# Minibinder variants against a DUF4325 domain-containing protein

The target is a DUF4325 domain-containing protein: MLEISVARDFSRFPFGRYPDHGPYSGQRFRDEFMVPRLKEGSLTVDLDGARGLAPSFLEEAFGGLVRLGFDLATLRARLTIVCEADPSRVDEAWAYIVSADGRVAS

The starting binder is: SRAQTVVDWAKDALVVIQARLDEVEDPEARRLLKKLRRIAKRIQRLGEQDDPALNGEISGALREFLRLLDELDEADPEVGERFVQVAEMARYLI

The two are predicted to dock like this:
Amino acid sequence: MLEISVARDFSRFPFGRYPDHGPYSGQRFRDEFMVPRLKEGSLTVDLDGARGLAPSFLEEAFGGLVRLGFDLATLRARLTIVCEADPSRVDEAWAYIVSADGRVAS
Amino acid sequence: SRAQTVVDWAKDALVVIQARLDEVEDPEARRLLKKLRRIAKRIQRLGEQDDPALNGEISGALREFLRLLDELDEADPEVGERFVQVAEMARYLI
């Protein structure tokens, strides 16, 4: 089980969808941190400590996994998201994955 | 589109603004953050209209946002770190 923390391993202030939006974008987190680890096996992503988890960041990081070809069944089996301080962040991240899966499956 | 990117930016900025409002106690910083929140909401509404005739008004509101953010930076020592990407993206959108 691999683990990464947005706040400790990436940024306390992640922001934006694409690298053109800044150095701590959702696309960068997805591509550089999440994808390599998901290809190896199971991954836990810890959202605690990140201050102001922007919708664009979360949607690109998590919904973007589906757009890259990870199907929902694989993500449910391999990806764990935790946020002890605010569990609604976990629900939001999964909602982006499910929404992106619905659009791809159509 | 620029309009959709503006809407996305505004929604993102509102989350960053609210996160700081939940932590900061200084009355001047809170006052400026509330002004920034109002402007970001206005920018969101303008972008949602998806109307190129509003591009100048959007740019004007973004410049006002940046001006107020400079004022906030003087009152709140954590603004630079927290809002650097918000500001850079706002400049890009102008």

Every structure and outcome here is a computed prediction, not a measurement.

## Serine in place of Val86

For this binder, serine at position 86 is predicted to hinder binding severely. Val86, on helix 4, rests against the target's Phe15, whereas the variant has no reliable bound pose. A small polar side chain probably covers that ring poorly. The starting design remains the baseline.

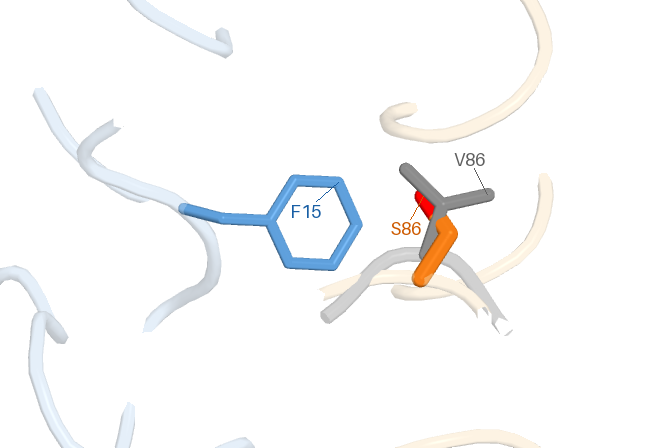
Serine (orange) in place of Val86 (gray), with the target's Phe15 in blue. In every panel, a dashed line is a polar contact in that particular model; the discussion ignores those that don't recur across predictions.

## Glutamate in place of Ala19

Against the target, the Glu19 variant is predicted to outperform the baseline. Ala19, on helix 1, only grazes the target's Arg51 and Gly52. Glutamate lies against Arg51, forms a salt bridge with it and hydrogen-bonds to the Gly52 backbone, suggesting that negative charge suits this loop. The binder's Gln85, Met89 and Tyr92 also gain packing against the target's Tyr24, Phe15 and Asp20, respectively. This becomes the baseline.

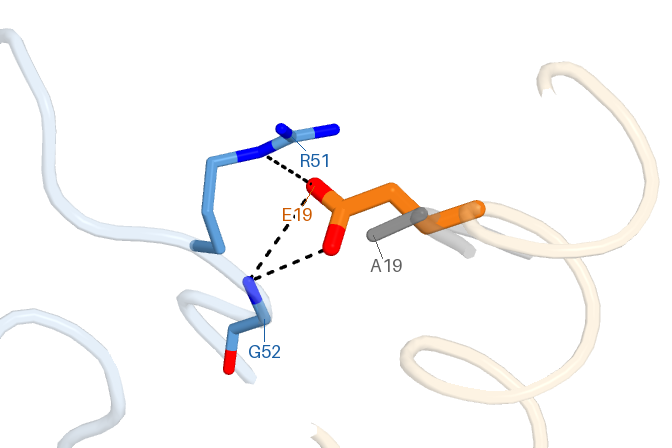
Glutamate in place of Ala19, with the target's Arg51 and Gly52.

## Lysine in place of Gln85

This swap is a large loss for predicted binding. Gln85 sits on helix 4 against the target's Phe15, Pro23 and Tyr24; with lysine, the binder cannot be placed confidently. Partly burying a charge among those rings may be costly. Gln85 stays.

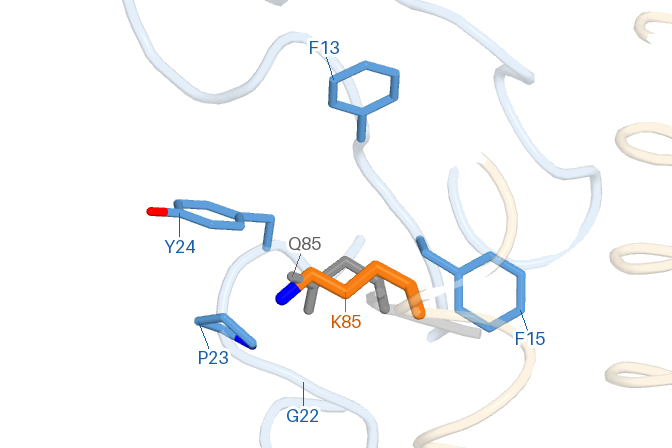
Lysine in place of Gln85, with the target's Phe15, Pro23 and Tyr24.

## Isoleucine, glutamine and tryptophan in place of Ala13, Glu23 and Arg82

Modelled binding after these swaps falls below the baseline. On helix 1, Ile13 loses alanine's faint contact with the target's Phe15, and Gln23 trades a salt bridge to the target's Arg51 for a hydrogen bond. On helix 4, Trp82 keeps arginine's packing against the target's Phe13 and Arg51. The lost charge pair may matter, but no swap is isolated, and none is kept.

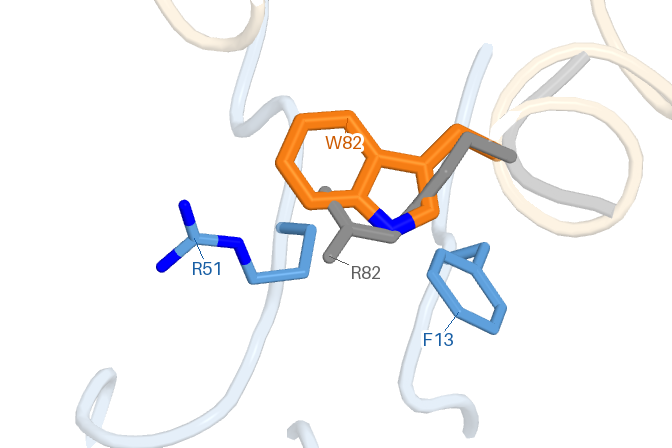
Tryptophan in place of Arg82, with the target's Phe13 and Arg51.

## Phenylalanine in place of Met89

Phenylalanine at this helix 4 position is expected to hinder binding greatly. Both side chains meet the target's Phe15 and His21, so the contacts do not explain the drop. A rigid ring may fit less well than flexible methionine, which stays.

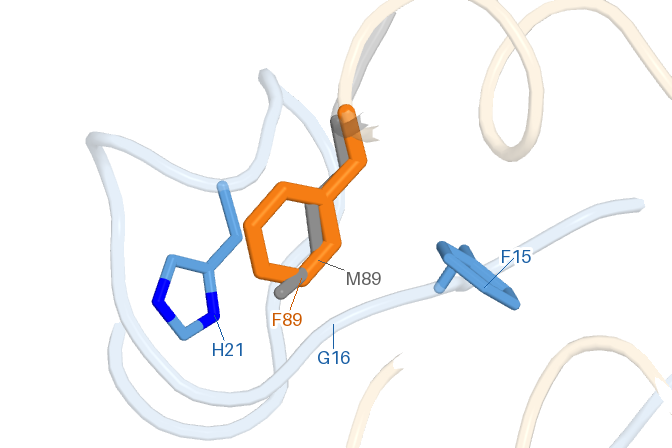
Phenylalanine in place of Met89, with the target's Phe15, Gly16 and His21.

## Glutamine, asparagine and alanine in place of Arg82, Gln85 and Met89

This variant performs far worse than the baseline in the predictions. Gln82 keeps the target's Phe13 but loses Arg51. Asn85 exchanges packing against the target's Phe15, Pro23 and Tyr24 for a hydrogen bond to the Phe13 backbone, and Ala89 reaches Phe15 but no longer His21. Together, the shorter side chains probably leave helix 4 underpacked. All are dropped.

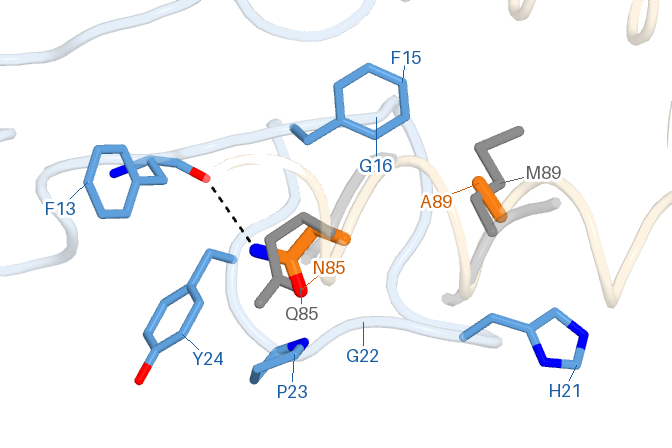
Asparagine and alanine in place of Gln85 and Met89, with the target's Phe13, Phe15, His21, Pro23 and Tyr24.

## Asparagine, isoleucine and methionine in place of Val16, Gln85 and Val86

The combination is a heavy loss for computed binding and yields no dependable pose. The original residues all lie against the target's Phe15, so changing their shape and polarity plausibly spoils the fit around that ring. No single swap can be blamed, and the baseline stands.

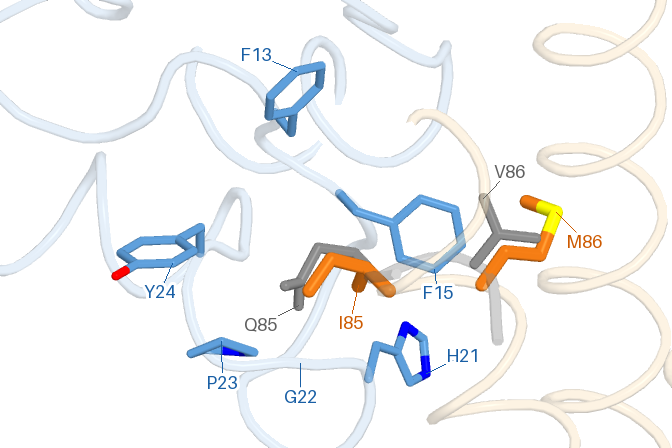
Isoleucine and methionine in place of Gln85 and Val86, with the target's Phe15, Pro23 and Tyr24.

## Aspartate in place of Glu23

Predicted binding stays about level with the baseline. Aspartate preserves the salt bridge to the target's Arg51, suggesting that charge matters more than length here. Glu23 is retained.

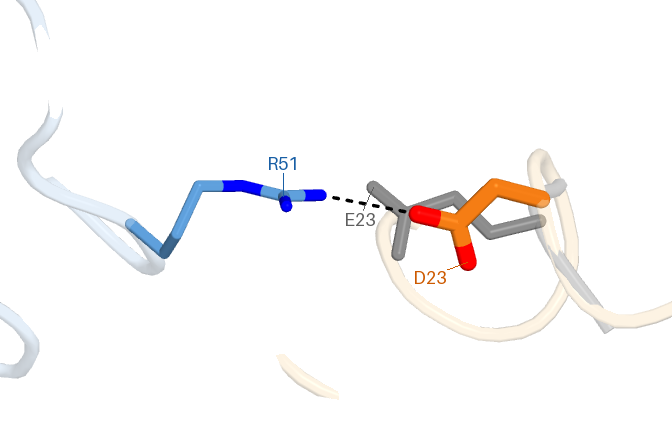
Aspartate in place of Glu23, with the target's Arg51.

## Proline in place of Val15

For this binder, proline at position 15 hinders modelled binding. Valine brushes the target's Ala54 and Pro55, and proline brushes Gly52 and Pro55, but the binder's neighboring Val16 loses its packing against the target's Phe15. Proline lacks a backbone amide hydrogen and may distort helix 1. Val15 stays.

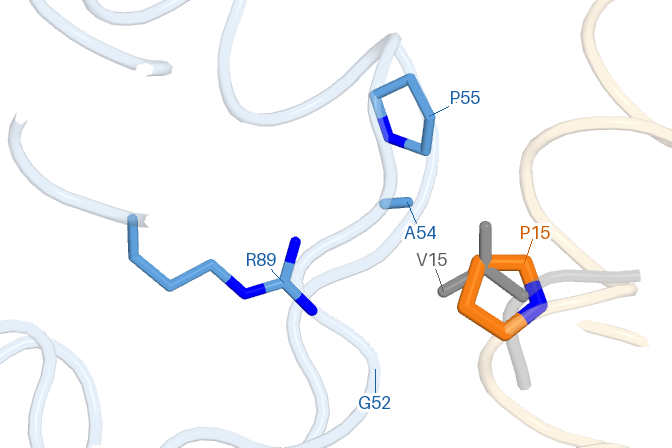
Proline in place of Val15, with the target's Gly52, Ala54 and Pro55.

## Glutamate in place of Arg82

The Glu82 variant is predicted to bind better than the baseline. Arg82 lies against the target's Phe13 and Arg51, bringing like charges together. Glutamate keeps that packing and replaces the repulsion with a salt bridge, the likely source of the gain, although the binder's Glu81 loses a salt bridge to the target's Arg12. Glu82 joins Glu19 in the baseline.

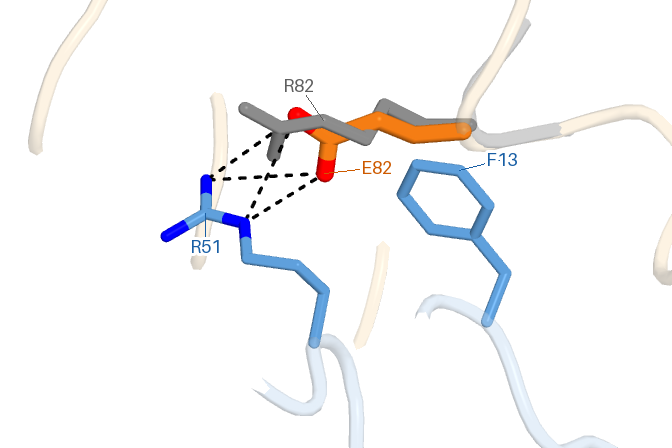
Glutamate in place of Arg82, with the target's Phe13 and Arg51.

## Tyrosine in place of Asp12

Tyrosine here is a large loss for predicted binding, with no trustworthy pose. Asp12, on helix 1, nestles against the target's Phe15, Ala54 and Ser56 and hydrogen-bonds to the serine's backbone and side chain. A bulky ring probably cannot reproduce that arrangement. The swap is discarded.

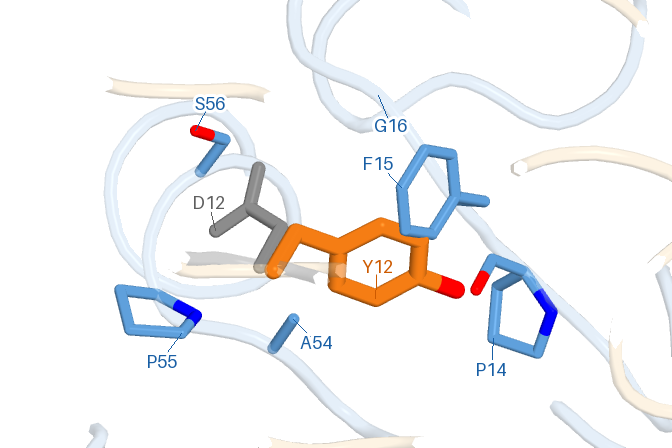
Tyrosine in place of Asp12, laid onto the earlier pose, with the target's Phe15, Ala54 and Ser56.

## Alanine in place of Asp12

Computed binding moves sharply downward, and the binder's placement becomes uncertain. Alanine adds no bulk, but its methyl group cannot hydrogen-bond to the target's Ser56, which points to those bonds as important. The baseline is unchanged.

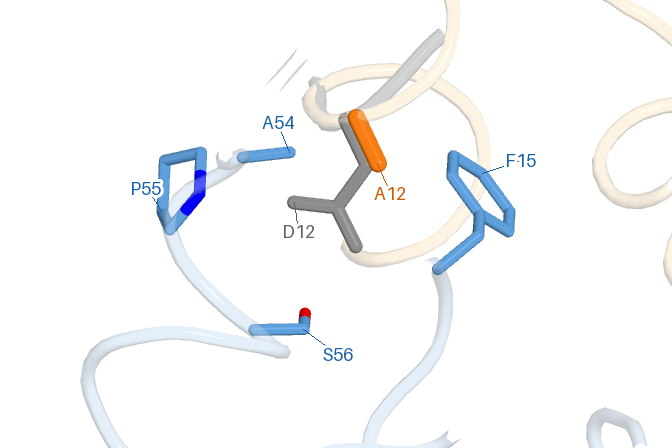
Alanine in place of Asp12, laid onto the earlier pose, with the target's Phe15, Ala54 and Ser56.

## Valine in place of Asp12

Valine is predicted to hinder binding severely, again without a reliable pose. It is close to aspartate in size but nonpolar, so filling the space beside the target's Ser56 appears insufficient. Asp12 stays.

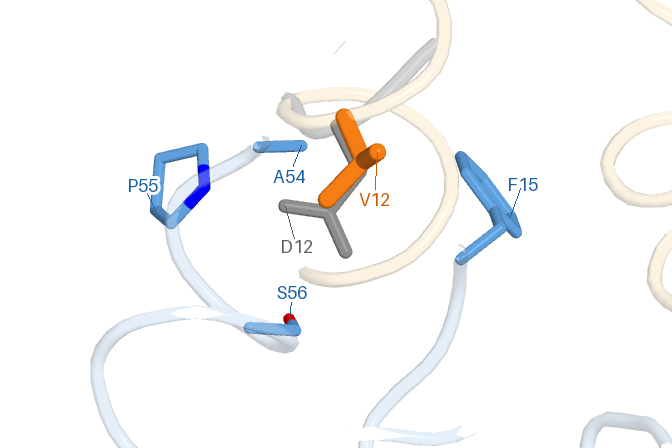
Valine in place of Asp12, laid onto the earlier pose, with the target's Phe15, Ala54 and Ser56.

## Phenylalanine in place of Met89, alongside Glu82

The Phe89 variant is predicted to perform worse than the baseline, which now carries Glu82. The ring keeps methionine's contacts with the target's Phe15 and His21 and adds Gly16, but touching more of the loop apparently does not mean fitting it better. Met89 is kept.

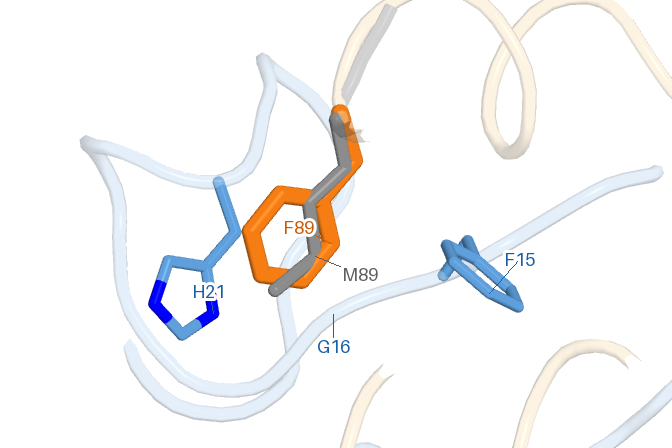
Phenylalanine in place of Met89, with the target's Phe15, Gly16 and His21.

## Aspartate, proline and isoleucine in place of Glu19, Arg20 and Glu88

Together these swaps are a gain for predicted binding. Asp19 only grazes the target's Arg51, giving up the salt bridge and the hydrogen bond to Gly52, while Pro20 removes a positive charge near Arg51. On helix 4, Ile88 skims the target's Gly22 and Pro23, as glutamate does, and also His21.

Elsewhere, the binder's Val15 settles against the target's Pro55, and Gln85 shifts its packing from the target's Pro23 to Phe13. Reduced repulsion may offset the lost bonds, but no swap can be credited alone. All three enter the baseline.

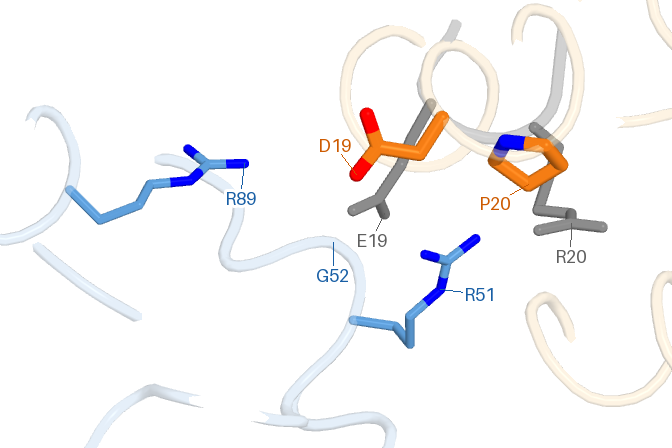
Aspartate and proline in place of Glu19 and Arg20, with the target's Arg51, Gly52 and Arg89.

## Tyrosine, aspartate and tyrosine in place of Thr5, Ala13 and Glu82

Modelled binding drops far below the baseline. On helix 1, position 5 shifts its light contact from the target's His21 to Tyr18, and position 13 still just reaches Phe15. Tyr82 lies against the target's Phe13 and Arg51 but forfeits the salt bridge, a plausible though unisolated cause. The binder's Asp19 gains a hydrogen bond to the target's Gly52 backbone, yet the variant is set aside.

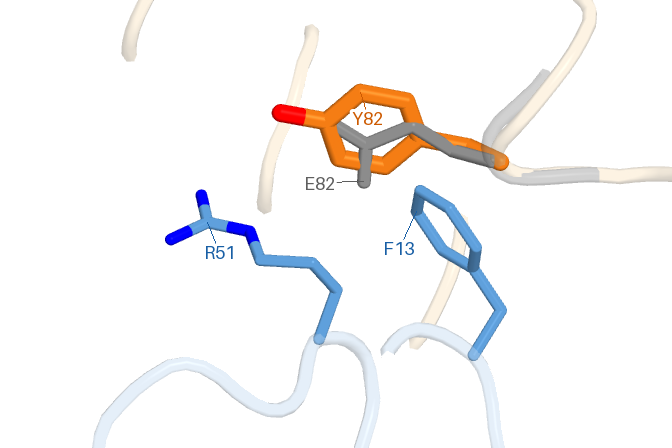
Tyrosine in place of Glu82, with the target's Phe13 and Arg51.

## Glutamine in place of Glu81

This helix 4 swap is predicted to be roughly binding-neutral. Either side chain rests against the target's Phe13, so the charge appears dispensable in this baseline. Glu81 is retained.

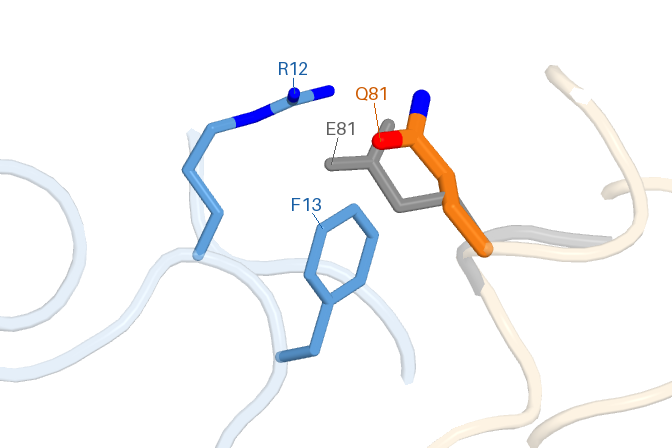
Glutamine in place of Glu81, with the target's Arg12 and Phe13.

## What the target wants from a binder

The best design carries Asp19, Pro20, Glu82 and Ile88. It ranks far above the start in the predictions, with a confidently modelled interface.

Its sequence is: SRAQTVVDWAKDALVVIQDPLDEVEDPEARRLLKKLRRIAKRIQRLGEQDDPALNGEISGALREFLRLLDELDEADPEVGEEFVQVAIMARYLI

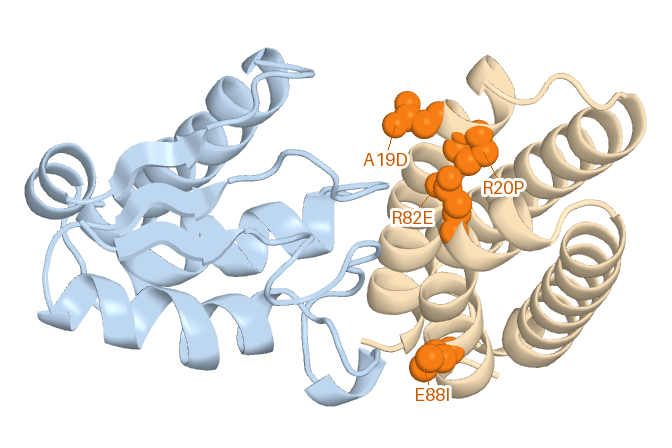
The final complex, with the target pale blue, the binder pale orange and side chains that differ from the start as orange spheres.

The predictions favor a binder that surrounds the target's Phe15 using helices 1 and 4. Trp9, Val16 and Val86 supply nonpolar packing, neutral Gln85 spans the target's Phe13, Phe15 and Tyr24, and flexible Met89 reaches His21, as does Tyr92. Position 12 calls for a compact hydrogen-bond acceptor, aspartate, facing the target's Ser56.

Around the target's Arg51, the predictions favor acidic side chains: glutamate at binder position 82, either acid at 23, and an acid at 19, where a direct salt bridge appears optional. They disfavor arginine at 82, lysine at 85, serine at 86, phenylalanine at 89, and tyrosine, alanine or valine at 12. Proline depends on its position: it is tolerated at 20 alongside the accompanying swaps, but is best avoided at 15.